# Reading the interface of a minibinder for the ferric uptake regulation protein

The target is the bacterial ferric uptake regulation protein, which controls genes in response to iron. The binding site is a largely helical surface bordered by loops and strands, mixing nonpolar and charged side chains.

Target sequence: MQDFEIVFNQYLEKRGLKLTKARRYVLETVFELHEHFSAQDLYEKIKSKISGISLATVYRTLPLLVEAGLVQYSIRKEGKESYEHIFGHPKHIHWLCHKCGTLIETDLKEIYPIIMRYAKELEFEPDDISLNIRGLCWKCKLDDKENHLHEK

Starting 64-residue minibinder: QLSEEEIFKILHDLLQQTDDEEIIQELLQLLQELFGEDEDGDPYEARIRRKGGYKFLYFVPIPN

Backbone model:
């Protein structure tokens, strides 16, 4: 049983609900999708694999996943819903410019599945993941080039 | 004849097109009446959550 499945089942039990075949399939398909997805994208993916799961079932199950802390609401552009994974990684990638000190934070969600595949091969259970990257931001890199050109 | 999927999509689209709170509540009531019970008979309430100018439709299980 995968960790996200354990989390969801524990949440459902607290609500007096069961991990039905339909709920399990929706859950598993969510974690096959990439970083951002709409309810429609999820439904189309499910429908391509099996029949018998309705669009309404998707809309009933997604809020349970949100309340369980496995996904969150997001907006990609006006007028279009989106959801994104949050299970196991509220963690951020920290990008530090060592020249101006600018700190940029991005999320770890696309890298997280890769880390977890390696962890599974090692039979290791990560408690905490931190990724820090140092370099030059685009502006500081341009300033270095511009200063070099001005010397000529 | 419209399928359940087609009816759902129509009501969801109408929900996104209006800011009239009375119409929103009527649409939520229809969505709840038509789709607020799952295959196991568990009841749900239809609600919206506003984020970024979008109305996220969601169903909340009604406690016993």
């Amino acid at each position: 049983m995968q960790d996200f499945e354990i989390v969801f089942n524990q949440y459902l039990e607290k609500r007096g609900l069961k991990l039905t075949k339909a709920r399990r399939y929706v859950l598993e398909t969510v974690f096959e999708l990439h970083e951002h997805f709409s309810a429609q994208d999820l439904y189309e993916k499910i429908k391509s694999k099996i029949s018998g799961i309705s669009l309404a079932t998707v809309y009933r199950t997604l809020p349970l996943l949100v309340e369980a802390g496995l996904v969150q609401y997001s907006i990609r552009k006006e007028g279009k819903e989106s959801y994104e994974h949050i299970f196991g990684h509220p963690k951020h990638i920290h990008w530090l410019c060592h020249k101006c000190g600018t700190l940029i934070e991005t999320d770890l969600k696309e890298i997280y599945p890769i880390i977890m595949r390696y962890a599974k091969e090692l039979e290791f259970e990560p408690d905490d993941i931190s990724l820090n990257i140092r370099g030059l931001c685009w502006k500081c890199k341009l300033d270095d080039k511009e200063n070099h050109l001005h010397e000529k | 004849q419209l399928s359940e999927e087609e009816i759902f999509k129509i009501l969801h689209d109408l929900l996104q097109q209006t800011d009239d709170e009375e119409i929103i509540q009527e649409l939520l009531q229809l969505l709840q009446e038509l789709f607020g019970e799952d295959e196991d008979g568990d009841p749900y309430e239809a609600r919206i959550r506003r984020k970024g100018g979008y109305k996220f439709l969601y169903f909340v299980p009604i406690p016993n």

Every structure and every effect on binding described here comes from computation, not experiment. Each variant mutates the best binder so far, called the template, and is compared with it.

## 1. Tyr54 to Leu and Phe59 to Asp

Following Tyr54 to Leu and Phe59 to Asp, how does the binder compare with the template?

Result: It is predicted to bind far worse. In the template's second strand, Tyr54 rests against target Ile75 and the Gly79 to Glu81 loop, while Phe59 lies against target Tyr59 and Arg60. The variant cannot be placed reliably on the target. Burying a charge in place of a ring may be costly, but neither mutation is tested alone.

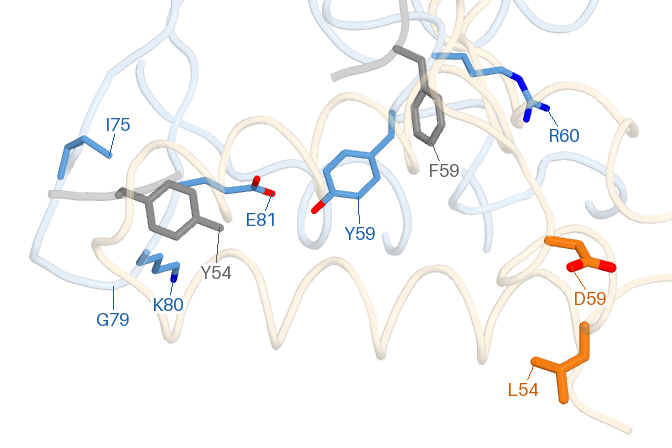
Phe59 to Asp and Tyr54 to Leu are overlaid on the template's pose, with old side chains gray, new ones orange, and target Tyr59, Arg60, Ile75 and Gly79 to Glu81 blue. Throughout, dashed lines are the polar contacts of just the one model drawn; the discussion ignores those that don't recur across predictions.

## 2. Phe8 to Leu

With Phe8 to Leu, is binding tightened or loosened?

Result: Seemingly neither, as modelled, so the template stays. From the binder's first helix, leucine reaches target Leu55, Ala56 and Tyr59 just as phenylalanine does, suggesting that this patch does not require a ring. Elsewhere, binder Lys9 gains a salt bridge to target Glu44, while binder Asp38 loses its bridge to target Arg23.

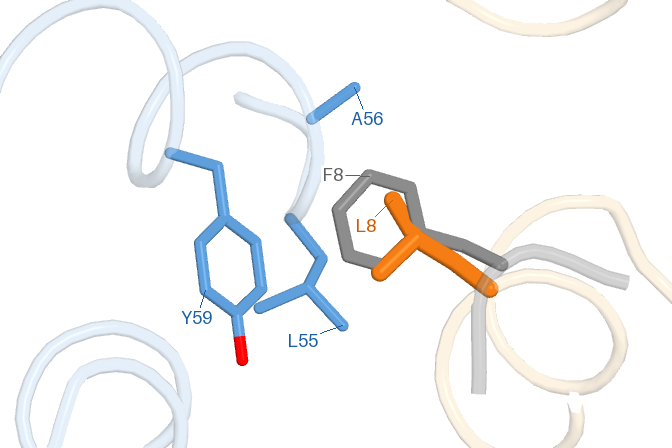
Phe8 to Leu is shown beside target Leu55, Ala56 and Tyr59.

## 3. Lys51 to Leu and Phe59 to Val

Does the variant with Lys51 to Leu and Phe59 to Val weaken or strengthen the association?

Result: It weakens the predicted association, and no dependable bound structure emerges. Binder Lys51, in the first strand, only grazes target Tyr73, Ser74 and Ile75. Shrinking Phe59, which covers target Tyr59 and Arg60, therefore seems the likelier cause, though the pairing leaves this unproven.

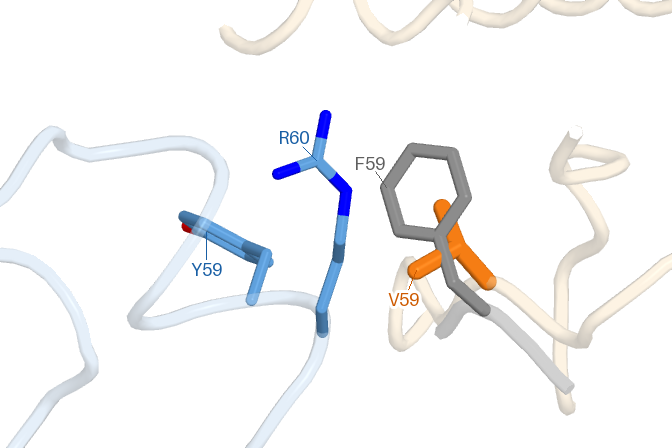
Phe59 to Val is shown beside target Tyr59 and Arg60.

## 4. Phe8 to Val

Does the Phe8 to Val variant hold the target more tightly?

Result: Seemingly not; its predicted grip loosens greatly, and its placement becomes uncertain. Valine is nonpolar like the tolerated leucine, but it is shorter and branches next to the backbone. It may reach target Leu55, Ala56 and Tyr59 poorly, and it generally suits a helix less well.

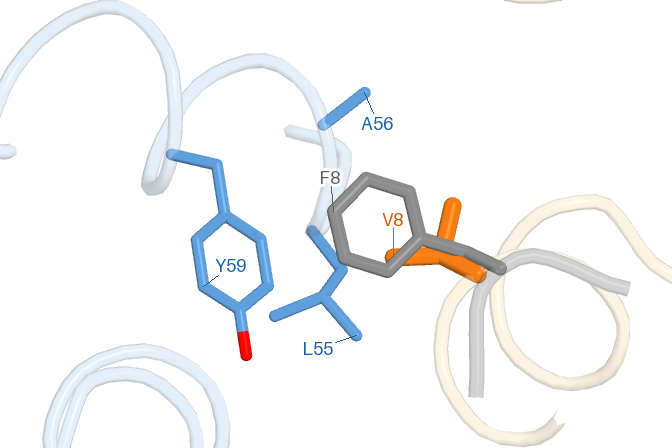
Phe8 to Val is shown with target Leu55, Ala56 and Tyr59.

## 5. Phe56 to Tyr

Is the Phe56 to Tyr variant predicted to be the better binder?

Result: No, it is predicted to be comparable, and Phe56 stays. At this second-strand position, tyrosine keeps the contacts with target Tyr73, Glu81 and Tyr83, gives up Ile75, and hydrogen-bonds to the backbone of target Ser82. Binder Gly52 and Tyr54 also gain hydrogen bonds, to target Gly79 and Glu81 respectively. Such bonds may do little more than replace those made with water.

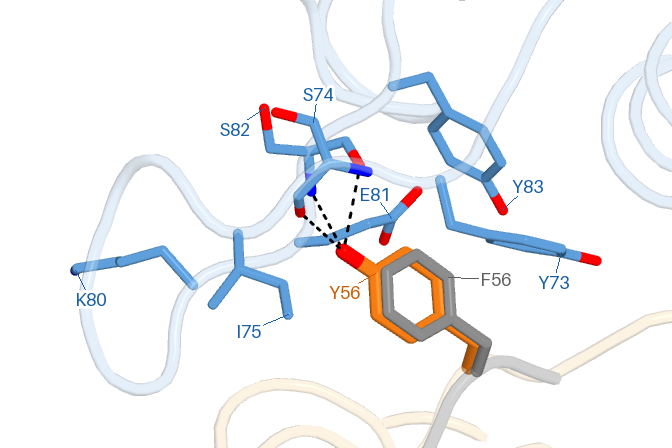
Phe56 to Tyr is shown among target residues including Tyr73, Ile75, Glu81, Ser82 and Tyr83.

## 6. Phe35 to Gln

Is the Phe35 to Gln variant an improvement over the template?

Result: No, it is a large step backward in predicted binding. Phe35, in the binder's second helix, sits against target Ala56, and its backbone hydrogen-bonds to target Arg60. With glutamine, no trustworthy binding arrangement appears. A flexible polar amide is probably a poor substitute for a ring against alanine's methyl group.

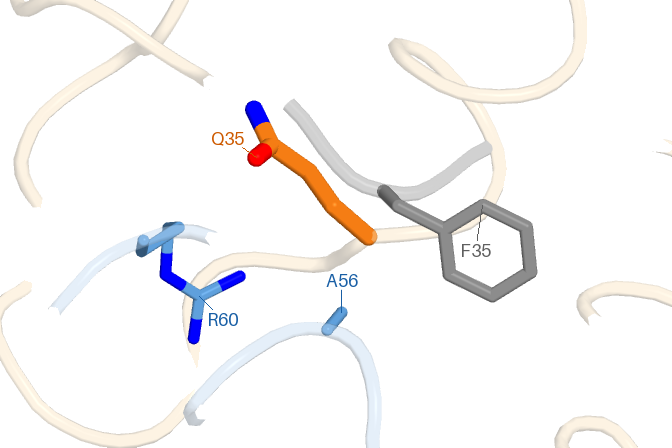
Phe35 to Gln is shown beside target Ala56 and Arg60.

## 7. Glu5 to Asp

Following Glu5 to Asp, how does binding compare with the template's?

Result: The variant is predicted to bind better and becomes the template. In the binder's first helix, Glu5 touches and hydrogen-bonds to target Tyr43 and forms a salt bridge with target Lys47, but it lies near the target's negative Glu44. The shorter aspartate keeps Tyr43, settles against target Ser54 and Leu55, and hydrogen-bonds to the Leu55 backbone. A closer fit and less repulsion plausibly outweigh the lost salt bridge.

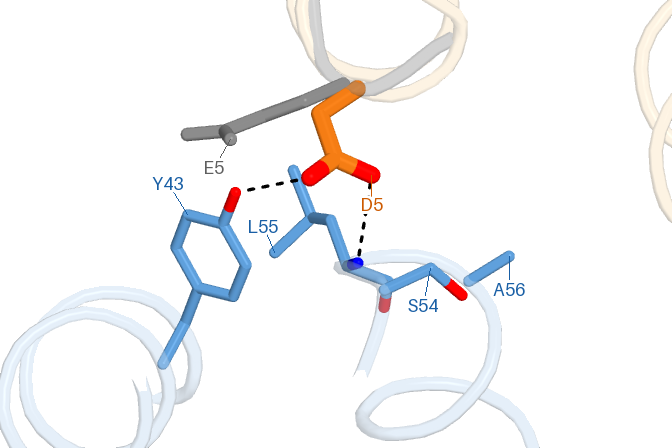
Glu5 to Asp is shown with target Tyr43, Ser54, Leu55 and Ala56, the old binder overlaid on the new pose.

## 8. His12 to Leu and Gly52 to Glu

With His12 to Leu and Gly52 to Glu, is binding tightened or loosened?

Result: Tightened, according to the prediction, and both mutations are carried forward. Leu12, in the first helix, lies against target Tyr59 as histidine does, while Glu52, in a loop, makes no lasting target contact. Binder Phe56 shifts from target Tyr73 and Ile75 to Lys80. Leucine may offer the tyrosine ring a better nonpolar partner, but the gain cannot be assigned to either mutation.

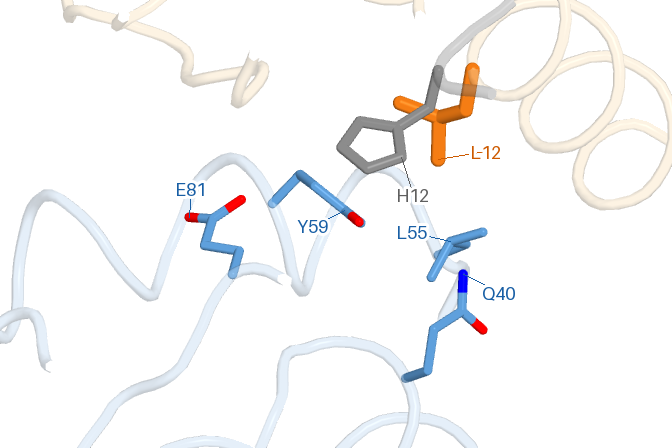
His12 to Leu is shown with target Gln40, Leu55, Tyr59 and Glu81.

## 9. Asp5 to Glu

Does the Asp5 to Glu variant weaken or strengthen the association?

Result: It weakens the computed association, so Asp5 stays. Glutamate recovers the salt bridge to target Lys47, but it again approaches target Glu44 and loses both the Ser54 contact and the bond to the Leu55 backbone. The reversal supports the idea that side-chain length matters here, since the charge is unchanged.

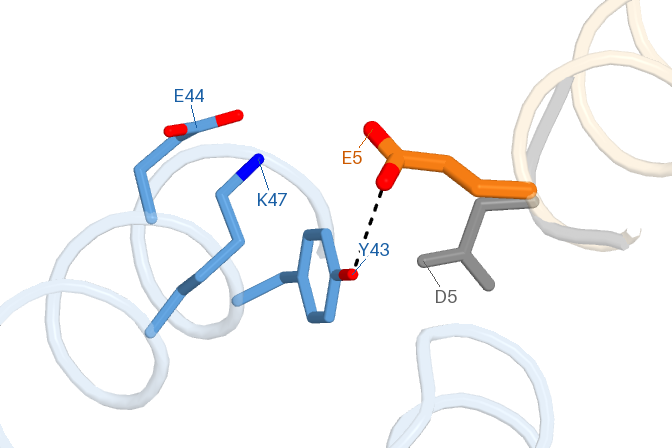
Asp5 to Glu is shown with target Tyr43, Glu44 and Lys47, the old binder overlaid on the new pose.

## 10. Phe35 to Thr and Arg49 to Phe

Does the variant with Phe35 to Thr and Arg49 to Phe hold on more tightly?

Result: Seemingly not; its modelled grip is much looser. Thr35 keeps the contact with target Ala56 and the backbone bond to Arg60, though it offers less nonpolar surface. In the first strand, Phe49 still meets target Tyr73 but lacks the hydrogen bond that arginine makes in this template. Binder Asp40 also replaces Asp42 in a salt bridge to target Arg23. Either mutation could contribute to the decline.

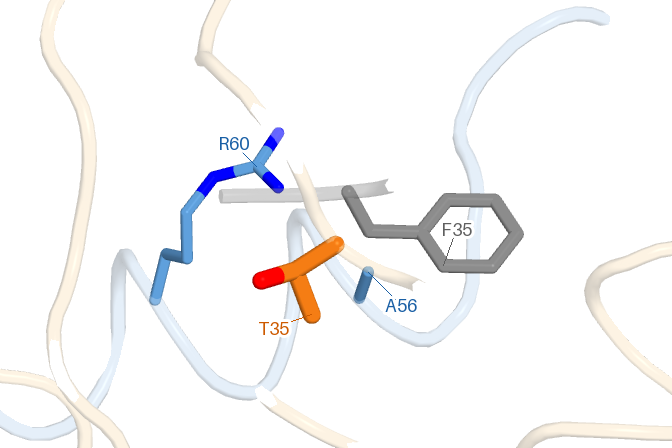
Phe35 to Thr is shown beside target Ala56 and Arg60.

## 11. Lys9 to Val and Phe35 to Gln

Is the variant with Lys9 to Val and Phe35 to Gln predicted to be the better binder?

Result: No, it is predicted to be far worse. Position 9, in the first helix, only brushes target Leu55 with either side chain. Gln35 loses the hold on target Ala56 and the backbone bond to Arg60, the binder shifts, and its Asp38 parts from target Arg23 and Arg60. Glutamine alone is already damaging in variant 6, making it the likely cause.

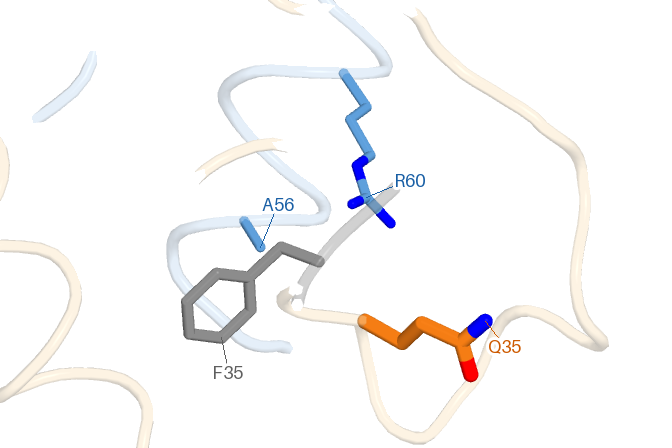
Phe35 to Gln is shown with target Ala56 and Arg60.

## 12. Phe8 to Tyr and Tyr44 to Gln

Is the variant with Phe8 to Tyr and Tyr44 to Gln an improvement over the template?

Result: No, predicted binding falls sharply, and the complex cannot be modelled with confidence. Tyr8 may push a hydroxyl into the nonpolar patch around target Leu55 and Ala56. Gln44 removes a first-strand tyrosine that leans on target Arg60 and hydrogen-bonds to target Arg23. The two effects cannot be separated.

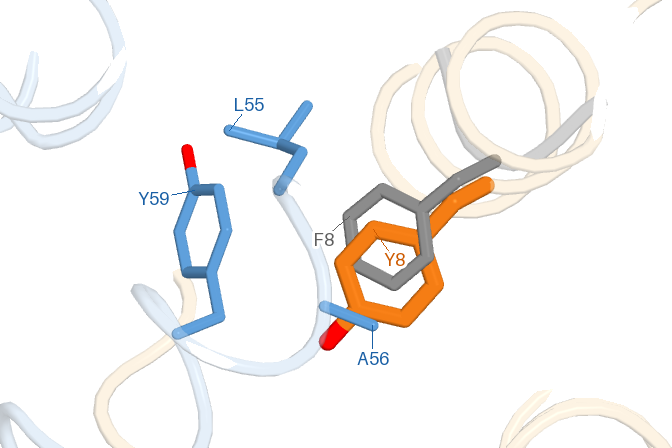
Phe8 to Tyr is shown beside target Leu55, Ala56 and Tyr59.

## 13. Lys9 to Leu and Glu52 to Asp

Following Lys9 to Leu and Glu52 to Asp, how does the binder compare with the template?

Result: It is expected to bind comparably, and neither mutation is kept. Leu9 makes fuller contact with target Leu55 than lysine does, and Asp52 just reaches target Ile75. Both positions seem peripheral, where a little extra contact may count for little.

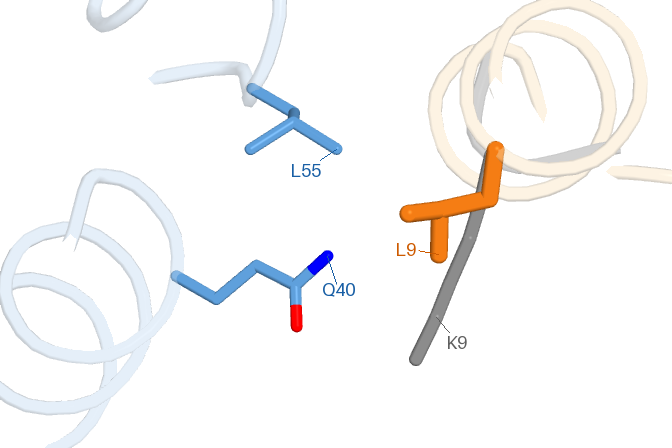
Lys9 to Leu is shown beside target Gln40 and Leu55.

## 14. Pro43 to Arg and Lys51 to Asp

With Pro43 to Arg and Lys51 to Asp, is binding tightened or loosened?

Result: Tightened, by the look of the prediction, and this variant becomes the template. Loop position 43 has no persistent target contact before or after, and Asp51 gives up lysine's faint touch on target Ile75. The contacts do not explain the gain.

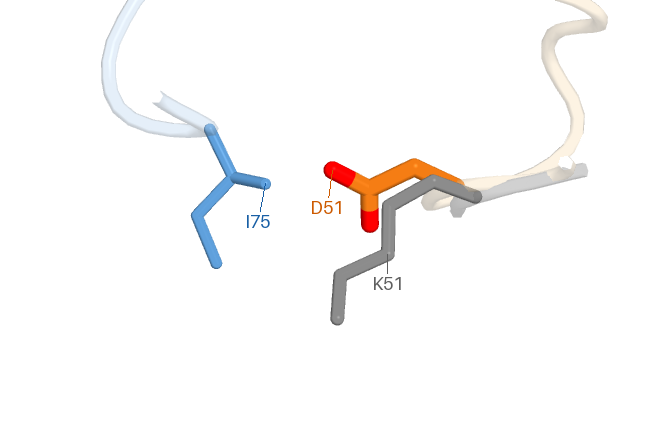
Lys51 to Asp is shown near target Ile75.

## 15. Phe8 to Ile and Leu57 to Tyr

Does the variant with Phe8 to Ile and Leu57 to Tyr weaken or strengthen the association?

Result: It greatly weakens the predicted association. Ile8 keeps target Leu55 and Ala56 but no longer reaches Tyr59. In the second strand, Leu57 nestles against that same tyrosine, whereas Tyr57 only skims it and target Tyr83. Poorer packing around target Tyr59 is a plausible cause, and both mutations may share in it.

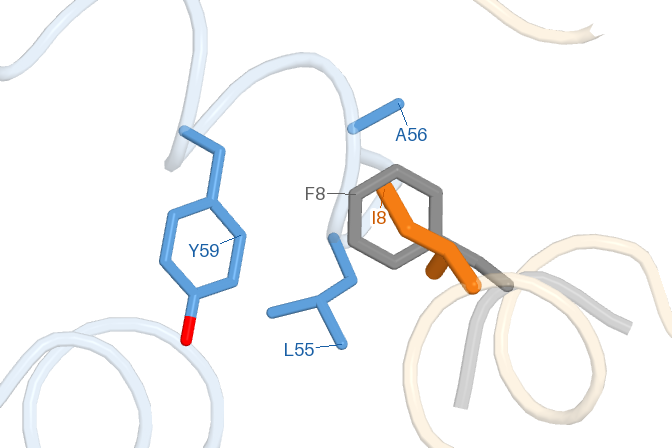
Phe8 to Ile is shown with target Leu55, Ala56 and Tyr59.

## 16. Leu27 to Ile

Does the Leu27 to Ile variant hold the target more tightly?

Result: Seemingly not; its predicted grip stays similar, and Leu27 remains. Neither side chain at this second-helix position engages the target consistently, so the conservative swap probably leaves the interface undisturbed.

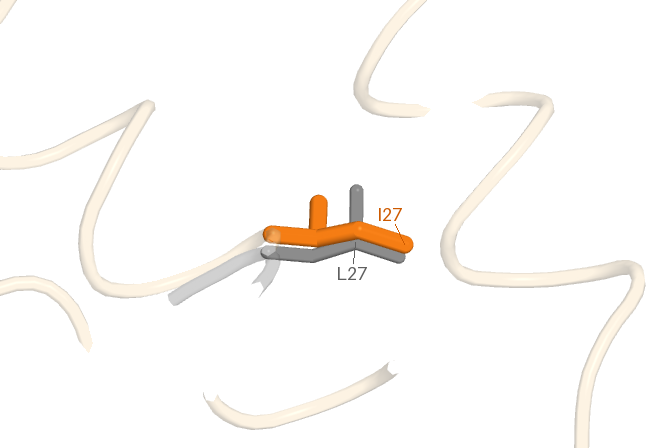
Leu27 to Ile is shown with no target residue near enough to draw.

## The final design

The best design is variant 14, which carries Glu5 to Asp, His12 to Leu, Pro43 to Arg, Lys51 to Asp and Gly52 to Glu. It is predicted to bind far better than the starting design, and its interface is modelled with confidence.

Final sequence: QLSEDEIFKILLDLLQQTDDEEIIQELLQLLQELFGEDEDGDRYEARIRRDEGYKFLYFVPIPN

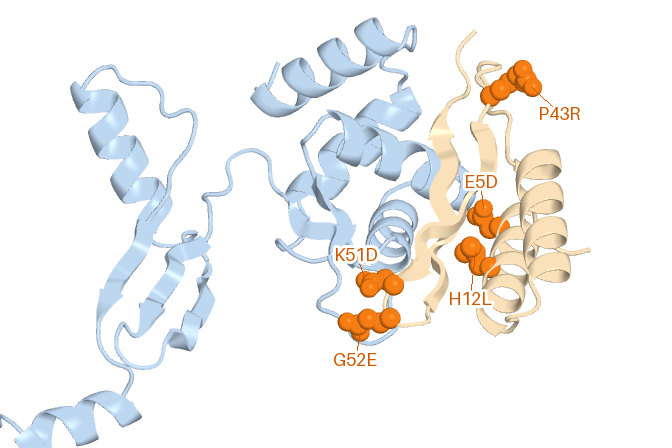
The final complex is shown with the target pale blue, the binder pale orange, and side chains that differ from the start as orange spheres.

## What this target wants from a binder

The predictions favor nonpolar cover for target Leu55, Ala56 and Tyr59, supplied by binder Phe8, Leu12, Phe35, Leu57 and Phe59. Single mutations give the clearest evidence: position 8 accepts phenylalanine or leucine, and position 35 prefers phenylalanine to glutamine. At position 5, they favor a short aspartate that bonds to target Tyr43 and the Leu55 backbone while staying clear of Glu44.

Around this core, binder Asp38, Asp42 and Tyr44 give target Arg23 acidic and hydrogen-bonding partners, and binder Tyr54 and Phe56 meet the target's Gly79 to Glu81 loop. Position 56 accepts tyrosine as well.

The predictions argue against valine at position 8 and glutamine at position 35. Less certainly, because these come in pairs, they disfavor isoleucine or tyrosine at 8, threonine at 35, tyrosine at 57, aspartate or valine at 59, and the replacements tried for Tyr44, Arg49 and Tyr54. Above all, they favor keeping the nonpolar core closely fitted, since extra contacts at the rim do not reliably improve predicted binding.